Engineer: What is the starting design, and how does it sit? The target is an acylphosphatase from Actinomycetes.

Target: MADQSADRPAPSRGCTTGRLLRVSGRVQGVFFRASTQSEAEDLSLTGWVRNTDQGDVEVLIGGQGPAVDALIRWCHRGPEKARVDHVDERGATDEELASLPASGFEIRR

Starting antibody Fv: VH: EVQLVESGGGLVQPGGSLRLSCAASGFTYSVPIMNWVRQAPGKGLEWVSYIRLDTGDSYYADSVKGRFTISRDNAKNSLYLQMNSLRAEDTAVYYCARPFGSYGISIIPGGFAYWGQGTLVTVSS VL: DIVMTQSPLSLPVTPGEPASISCRSSQSGKKKKLTIVPDWYLQKPGQSPQLLIYLVSNRASGVPDRFSGSGSGTDFTLKISRVEAEDVGVYYCMQLLFSITFGQGTRLEIK

Analyst: It straddles the target helix carrying Asp69 and Arg73. Numbering is sequential along each chain; binder residues are marked HC (heavy) or LC (light), and unmarked residues are the target's. LC Asp39 forms a salt bridge with Arg73, while HC Pro109 rests against Asp69, Ile72 and Arg73. HC Arg52 pairs with Asp69 and Glu89 but lies near the positive Arg19. All structures and binding outcomes here are computed, not measured.

Engineer: Any binding benefit from LC V37L with LC L97G?

Analyst: Yes, a predicted benefit, so this candidate becomes the parent. In CDR-L1, LC Leu37 keeps the backbone hydrogen bond to Arg73, and its longer side chain reaches Trp74 and Arg77. LC Gly97 sheds a side chain that only grazed the target. Either mutation could be responsible.

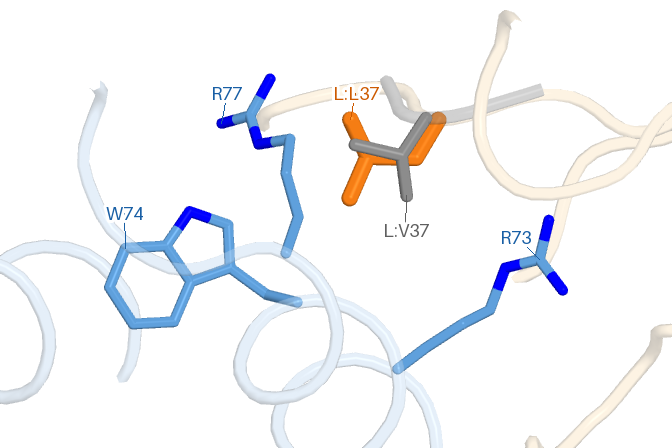
LC V37L beside Arg73, Trp74 and Arg77, with the old side chain gray, the new one orange and target residues blue. Dashes in these pictures mark polar contacts in a single prediction; some don't hold up in repeat predictions, and the text doesn't count them.

Engineer: Is HC S106Y with LC F98V something I'd regret ordering?

Analyst: Not really; predicted binding is about unchanged, and the parent stays. HC Tyr106 trades a hydrogen bond to the Val87 backbone for packing against His86 and Val87. The smaller LC Val98 loses close contact with Leu43 and Ala67. Gains and losses may cancel.

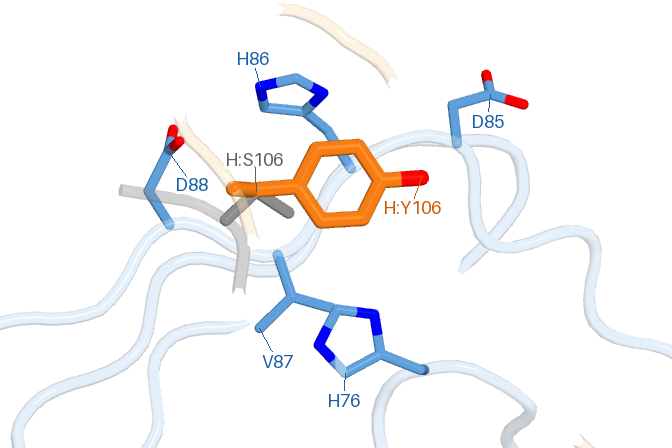
HC S106Y near His86 and Val87.

Engineer: Can you tell me whether HC Y59K with LC G97K affects the interface?

Analyst: Predicted binding suffers greatly, so both are dropped. HC Lys59 keeps contact with Pro66 but loses the tyrosine's Thr16 hydrogen bond and Gly65 packing. LC Lys97 gains a salt bridge to Glu39, so a new charge pair is no guarantee of improvement.

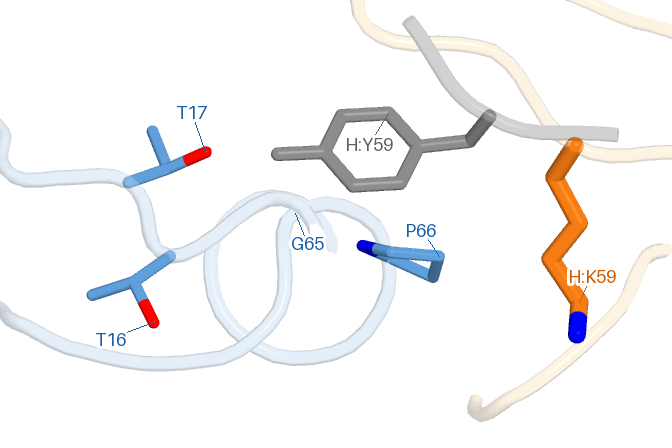
HC Y59K near Thr16, Gly65 and Pro66.

Engineer: Characterise the effect of HC Y50W with LC T35L.

Analyst: Unfavourable: modelled binding suffers, and the parent stands. HC Tyr50 hydrogen-bonds to Asp69 and the Gly65 backbone, and LC Thr35 to Glu39. Their replacements offer only packing, probably a poor exchange for hydroxyls facing acidic residues.

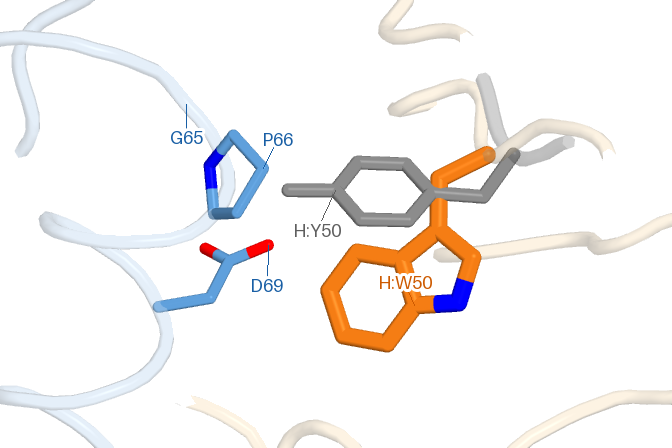
HC Y50W near Gly65, Pro66 and Asp69.

Engineer: Choose one label for HC Y50N with HC Y59P: beneficial, detrimental or neutral.

Analyst: Neutral, by prediction, so neither is kept. Both CDR-H2 positions lose their hydrogen bonds, leaving HC Asn50 just brushing Asp69 and HC Pro59 against Pro66. The contacts don't explain why this costs so little.

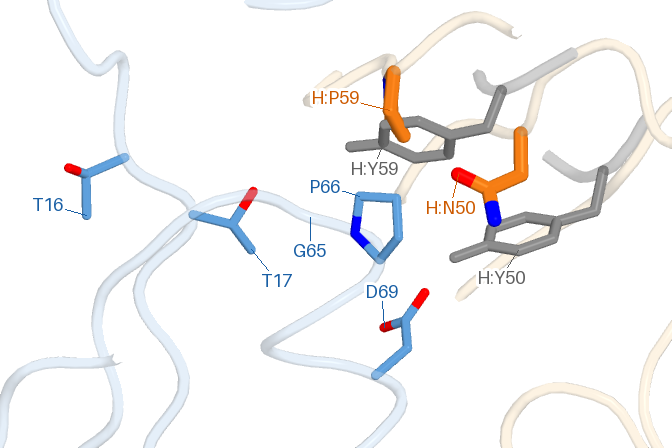
HC Y50N and HC Y59P near Thr16, Pro66 and Asp69.

Engineer: Would HC P109S with LC K33D strengthen the grip?

Analyst: No, the predicted grip weakens sharply, and the candidate is discarded. HC Ser109 still meets Ile72 but loses proline's packing against Asp69 and Arg73, plus the backbone hydrogen bond to Arg73. LC Asp33 hardly contacts Asp42, though placing a negative charge near it may also hurt.

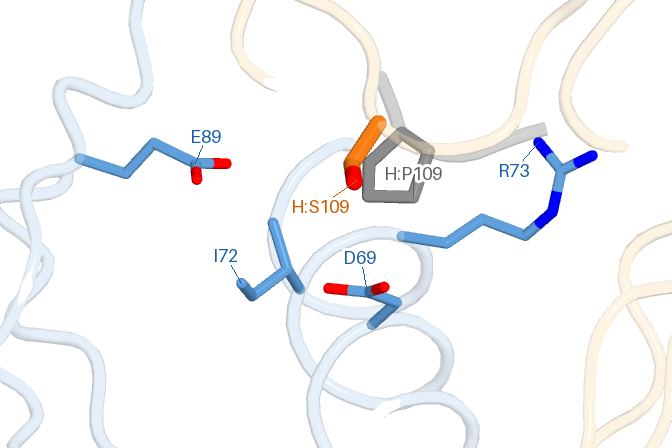
HC P109S near Asp69, Ile72 and Arg73.

Engineer: Any benefit from HC R52N with LC F98Y?

Analyst: None. It's a large predicted liability, so the parent remains. The short HC Asn52 loses the salt bridges to Asp69 and Glu89, the binder shifts, and HC Asp54 loses its bridge to Arg19. A new hydrogen bond from LC Tyr98 to the Asp42 backbone apparently can't compensate.

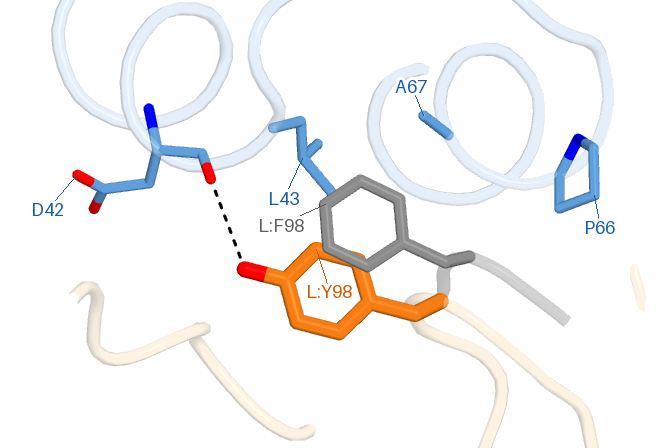
LC F98Y near Asp42 and Leu43.

Engineer: Would I regret ordering HC R52Y with LC F98W?

Analyst: Not really; computed binding is about level, and neither carries forward. HC Tyr52 gives up the salt bridges but hydrogen-bonds to Asp69 and lies against Thr17 and Arg19 without charge repulsion. LC Trp98, despite its size, loses phenylalanine's close fit with Leu43 and Ala67.

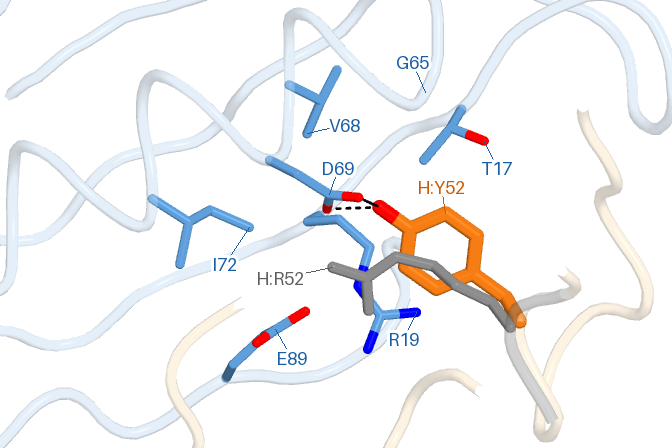
HC R52Y near Thr17, Arg19 and Asp69.

Engineer: Does HC Y59R with LC D39G affect the interface?

Analyst: Yes, binding is expected to suffer badly, so both are rejected. The mutations remove the ring against Gly65 and Pro66 and the acid paired with Arg73. The binder can't be placed reliably, so its new contacts are unknown.

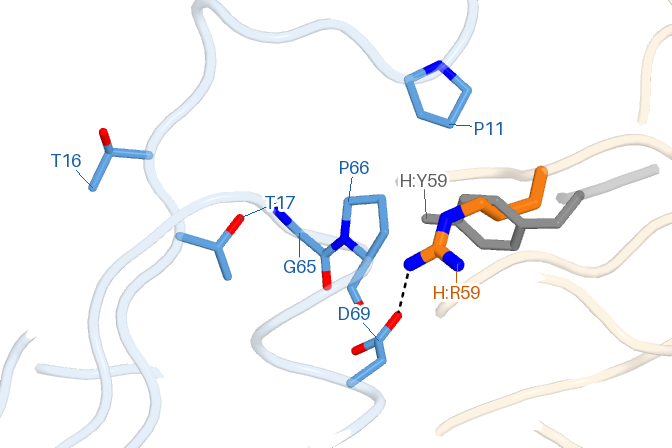
HC Y59R with Thr16, Gly65 and Pro66.

Engineer: How would you characterise LC D39R with LC F98D?

Analyst: Strongly unfavourable in prediction; the parent stays. Again, no dependable binding arrangement emerges. Judging from the parent, LC Arg39 would face the like-charged Arg73, and LC Asp98 would put a charge against the nonpolar Leu43 and Ala67.

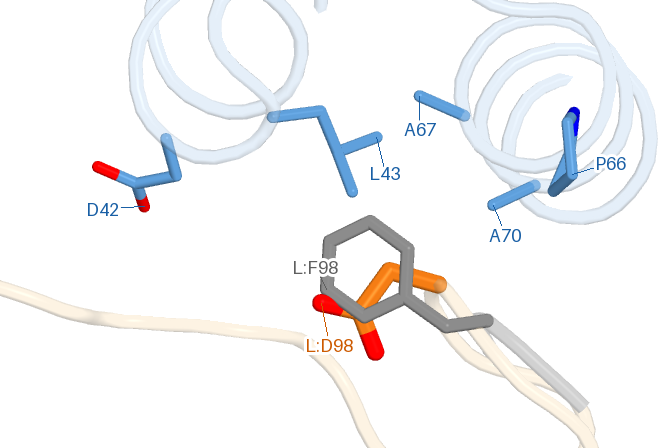
LC F98D with Leu43 and Ala67.

Engineer: Which label fits LC D39L with LC L96F?

Analyst: Detrimental, by a wide predicted margin, so neither is adopted. LC Leu39 loses the Arg73 salt bridge and finds no stable partner. LC Phe96 packs against Arg73 and bonds to it through the backbone, but gives up Asp69 and Ala70 as the binder shifts. Those contacts seem a poor substitute for the charge pair.

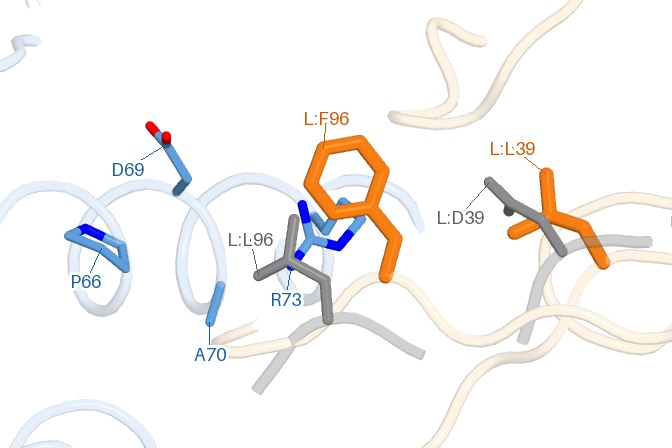
LC D39L and LC L96F near Asp69, Ala70 and Arg73.

Engineer: Would HC Y59V with LC T35I tighten the grip?

Analyst: No, the modelled grip is far weaker, and the parent holds. HC Val59 retains only Pro66, while LC Ile35 rests against Glu39 and Trp74. Two hydroxyls disappear along with their hydrogen bonds to Thr16 and Glu39, which may explain the decline.

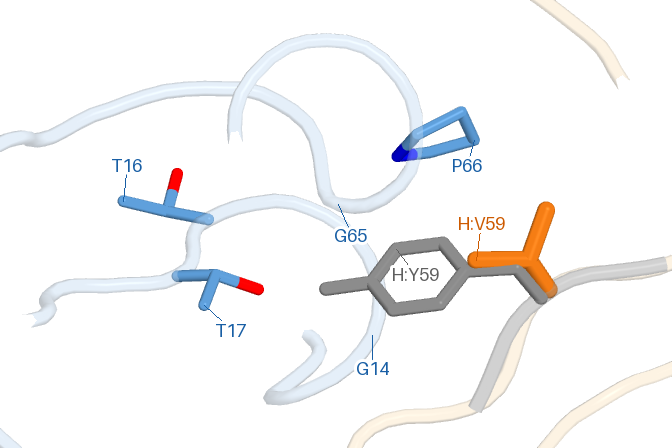
HC Y59V near Thr16, Gly65 and Pro66.

Engineer: Any binding benefit from HC S106R with LC S99A?

Analyst: No predicted benefit, no harm, and no new parent. HC Arg106 exchanges the hydrogen bond to the Val87 backbone for contact with His86, again suggesting that bond is replaceable. LC Ala99, like serine, only skims Pro66.

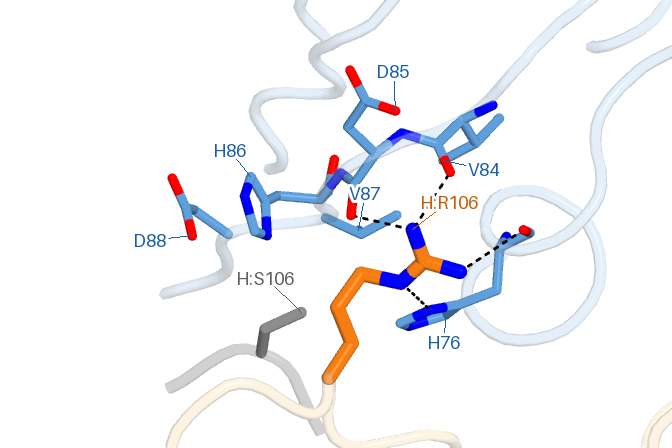
HC S106R near His86 and Val87.

Engineer: Is HC I33T with HC R52Y an order I'd regret?

Analyst: No, it improves predicted binding and becomes the parent. HC Tyr52 lies against Thr17, Arg19 and Gly65, replacing arginine's salt bridges with hydrogen bonds to Asp69 and the Gly65 backbone. HC Thr33, like isoleucine, scarcely reaches Asp69, but neighbouring HC Pro32 now meets Glu89. Relieving repulsion with Arg19 may help, though HC R52Y is neutral alongside LC F98W, so the accompanying mutation seems to matter.

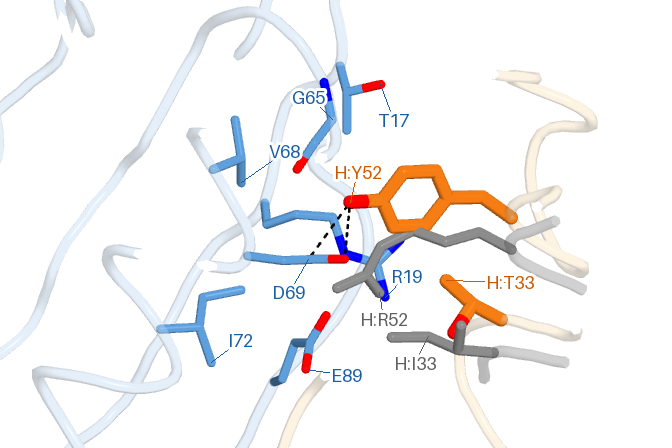
HC I33T and HC R52Y with Thr17, Arg19, Gly65 and Asp69.

Engineer: Can you tell me whether HC D57P with HC I107L affects the interface?

Analyst: Binding is expected to hold, without a gain, so the parent stays. HC Pro57 packs against Thr17 instead of hydrogen-bonding to it. HC Leu107 keeps the bond to His76, which uses the binder's backbone and so can plausibly survive a side-chain swap.

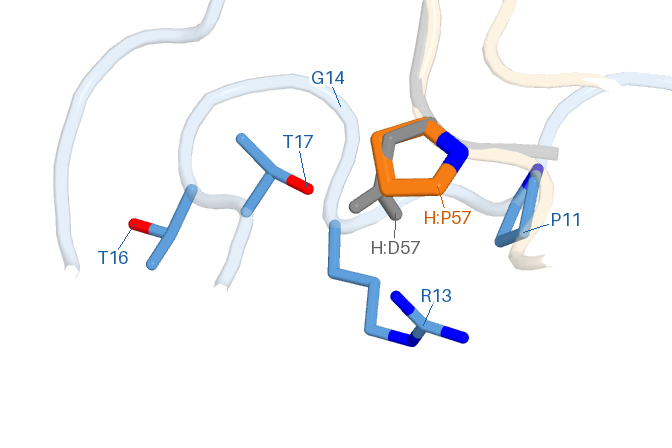
HC D57P near Thr16 and Thr17, with the old binder laid onto the new pose.

Engineer: Characterise LC D39W with LC L96Q.

Analyst: Unfavourable: computed binding suffers, and both are dropped. LC Trp39 lies against Arg73 but can't balance its charge. LC Gln96 gains a backbone hydrogen bond to Arg73 while losing leucine's packing with Pro66, Asp69 and Ala70. Either loss could matter.

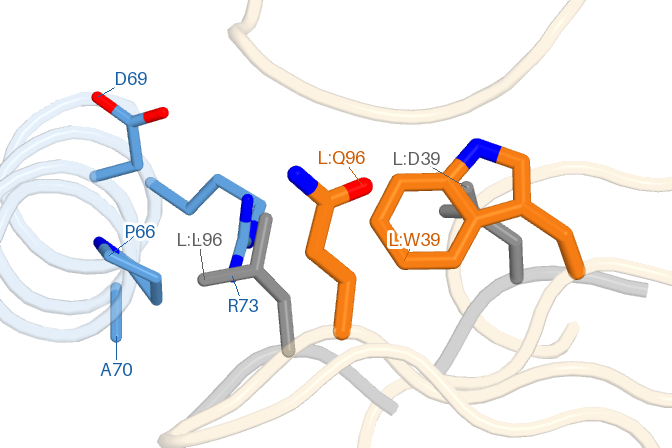
LC D39W and LC L96Q near Pro66, Ala70 and Arg73.

Engineer: Beneficial, detrimental or neutral for HC P32Y with HC P109Q?

Analyst: Neutral, as predicted binding goes, so the parent remains. HC Tyr32 loses contact with Glu89, while HC Gln109 gains a hydrogen bond to it. Unlike serine, glutamine preserves the Asp69 packing and the backbone bond to Arg73, perhaps explaining why it is tolerated.

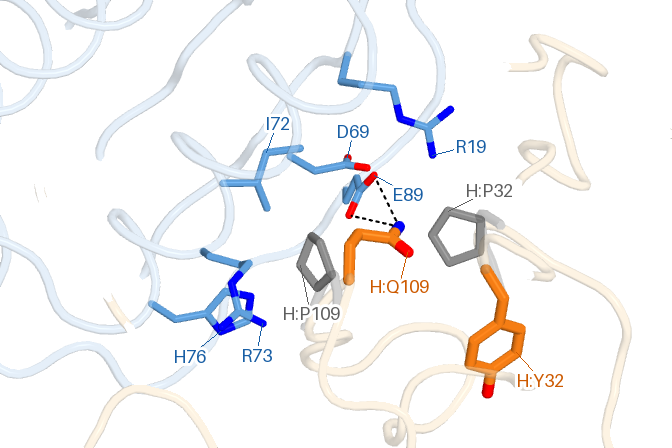
HC P32Y and HC P109Q with Asp69, Arg73 and Glu89.

Engineer: Which design is best overall?

Analyst: The one carrying LC V37L, LC L97G, HC I33T and HC R52Y. Its predicted binding is far better than the starting design's, and its interface is modelled with confidence.

Final design: VH: EVQLVESGGGLVQPGGSLRLSCAASGFTYSVPTMNWVRQAPGKGLEWVSYIYLDTGDSYYADSVKGRFTISRDNAKNSLYLQMNSLRAEDTAVYYCARPFGSYGISIIPGGFAYWGQGTLVTVSS VL: DIVMTQSPLSLPVTPGEPASISCRSSQSGKKKKLTILPDWYLQKPGQSPQLLIYLVSNRASGVPDRFSGSGSGTDFTLKISRVEAEDVGVYYCMQLGFSITFGQGTRLEIK

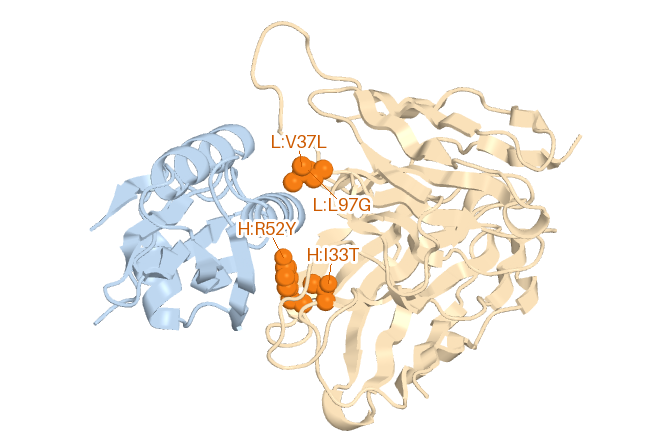
The final complex, with the target pale blue, the binder pale orange and side chains that differ from the start as orange spheres.

Engineer: What does this target want from a binder?

Analyst: The predictions favour surrounding Arg73 with an acid at LC 39, backbone hydrogen bonds from LC Leu37 and HC Pro109, and nonpolar packing from LC Leu96. They also favour LC Leu37 reaching Trp74 and Arg77, together with tiny LC Gly97, whose backbone bonds to Ala67 in the final design. Between Arg19 and Asp69, they favour an uncharged, hydrogen-bonding ring, HC Tyr52, accompanied by HC Thr33.

They argue against replacing LC Asp39 or making LC Thr35 hydrophobic opposite Glu39, since every such candidate fares worse. HC 106 is tolerant, and HC 109 accepts glutamine, whereas serine there looks risky. HC Tyr50 and HC Tyr59 are sensible to keep around Gly65 and Pro66, although one candidate replaces both without predicted cost. All mutations come in pairs, so each single-position preference remains an inference.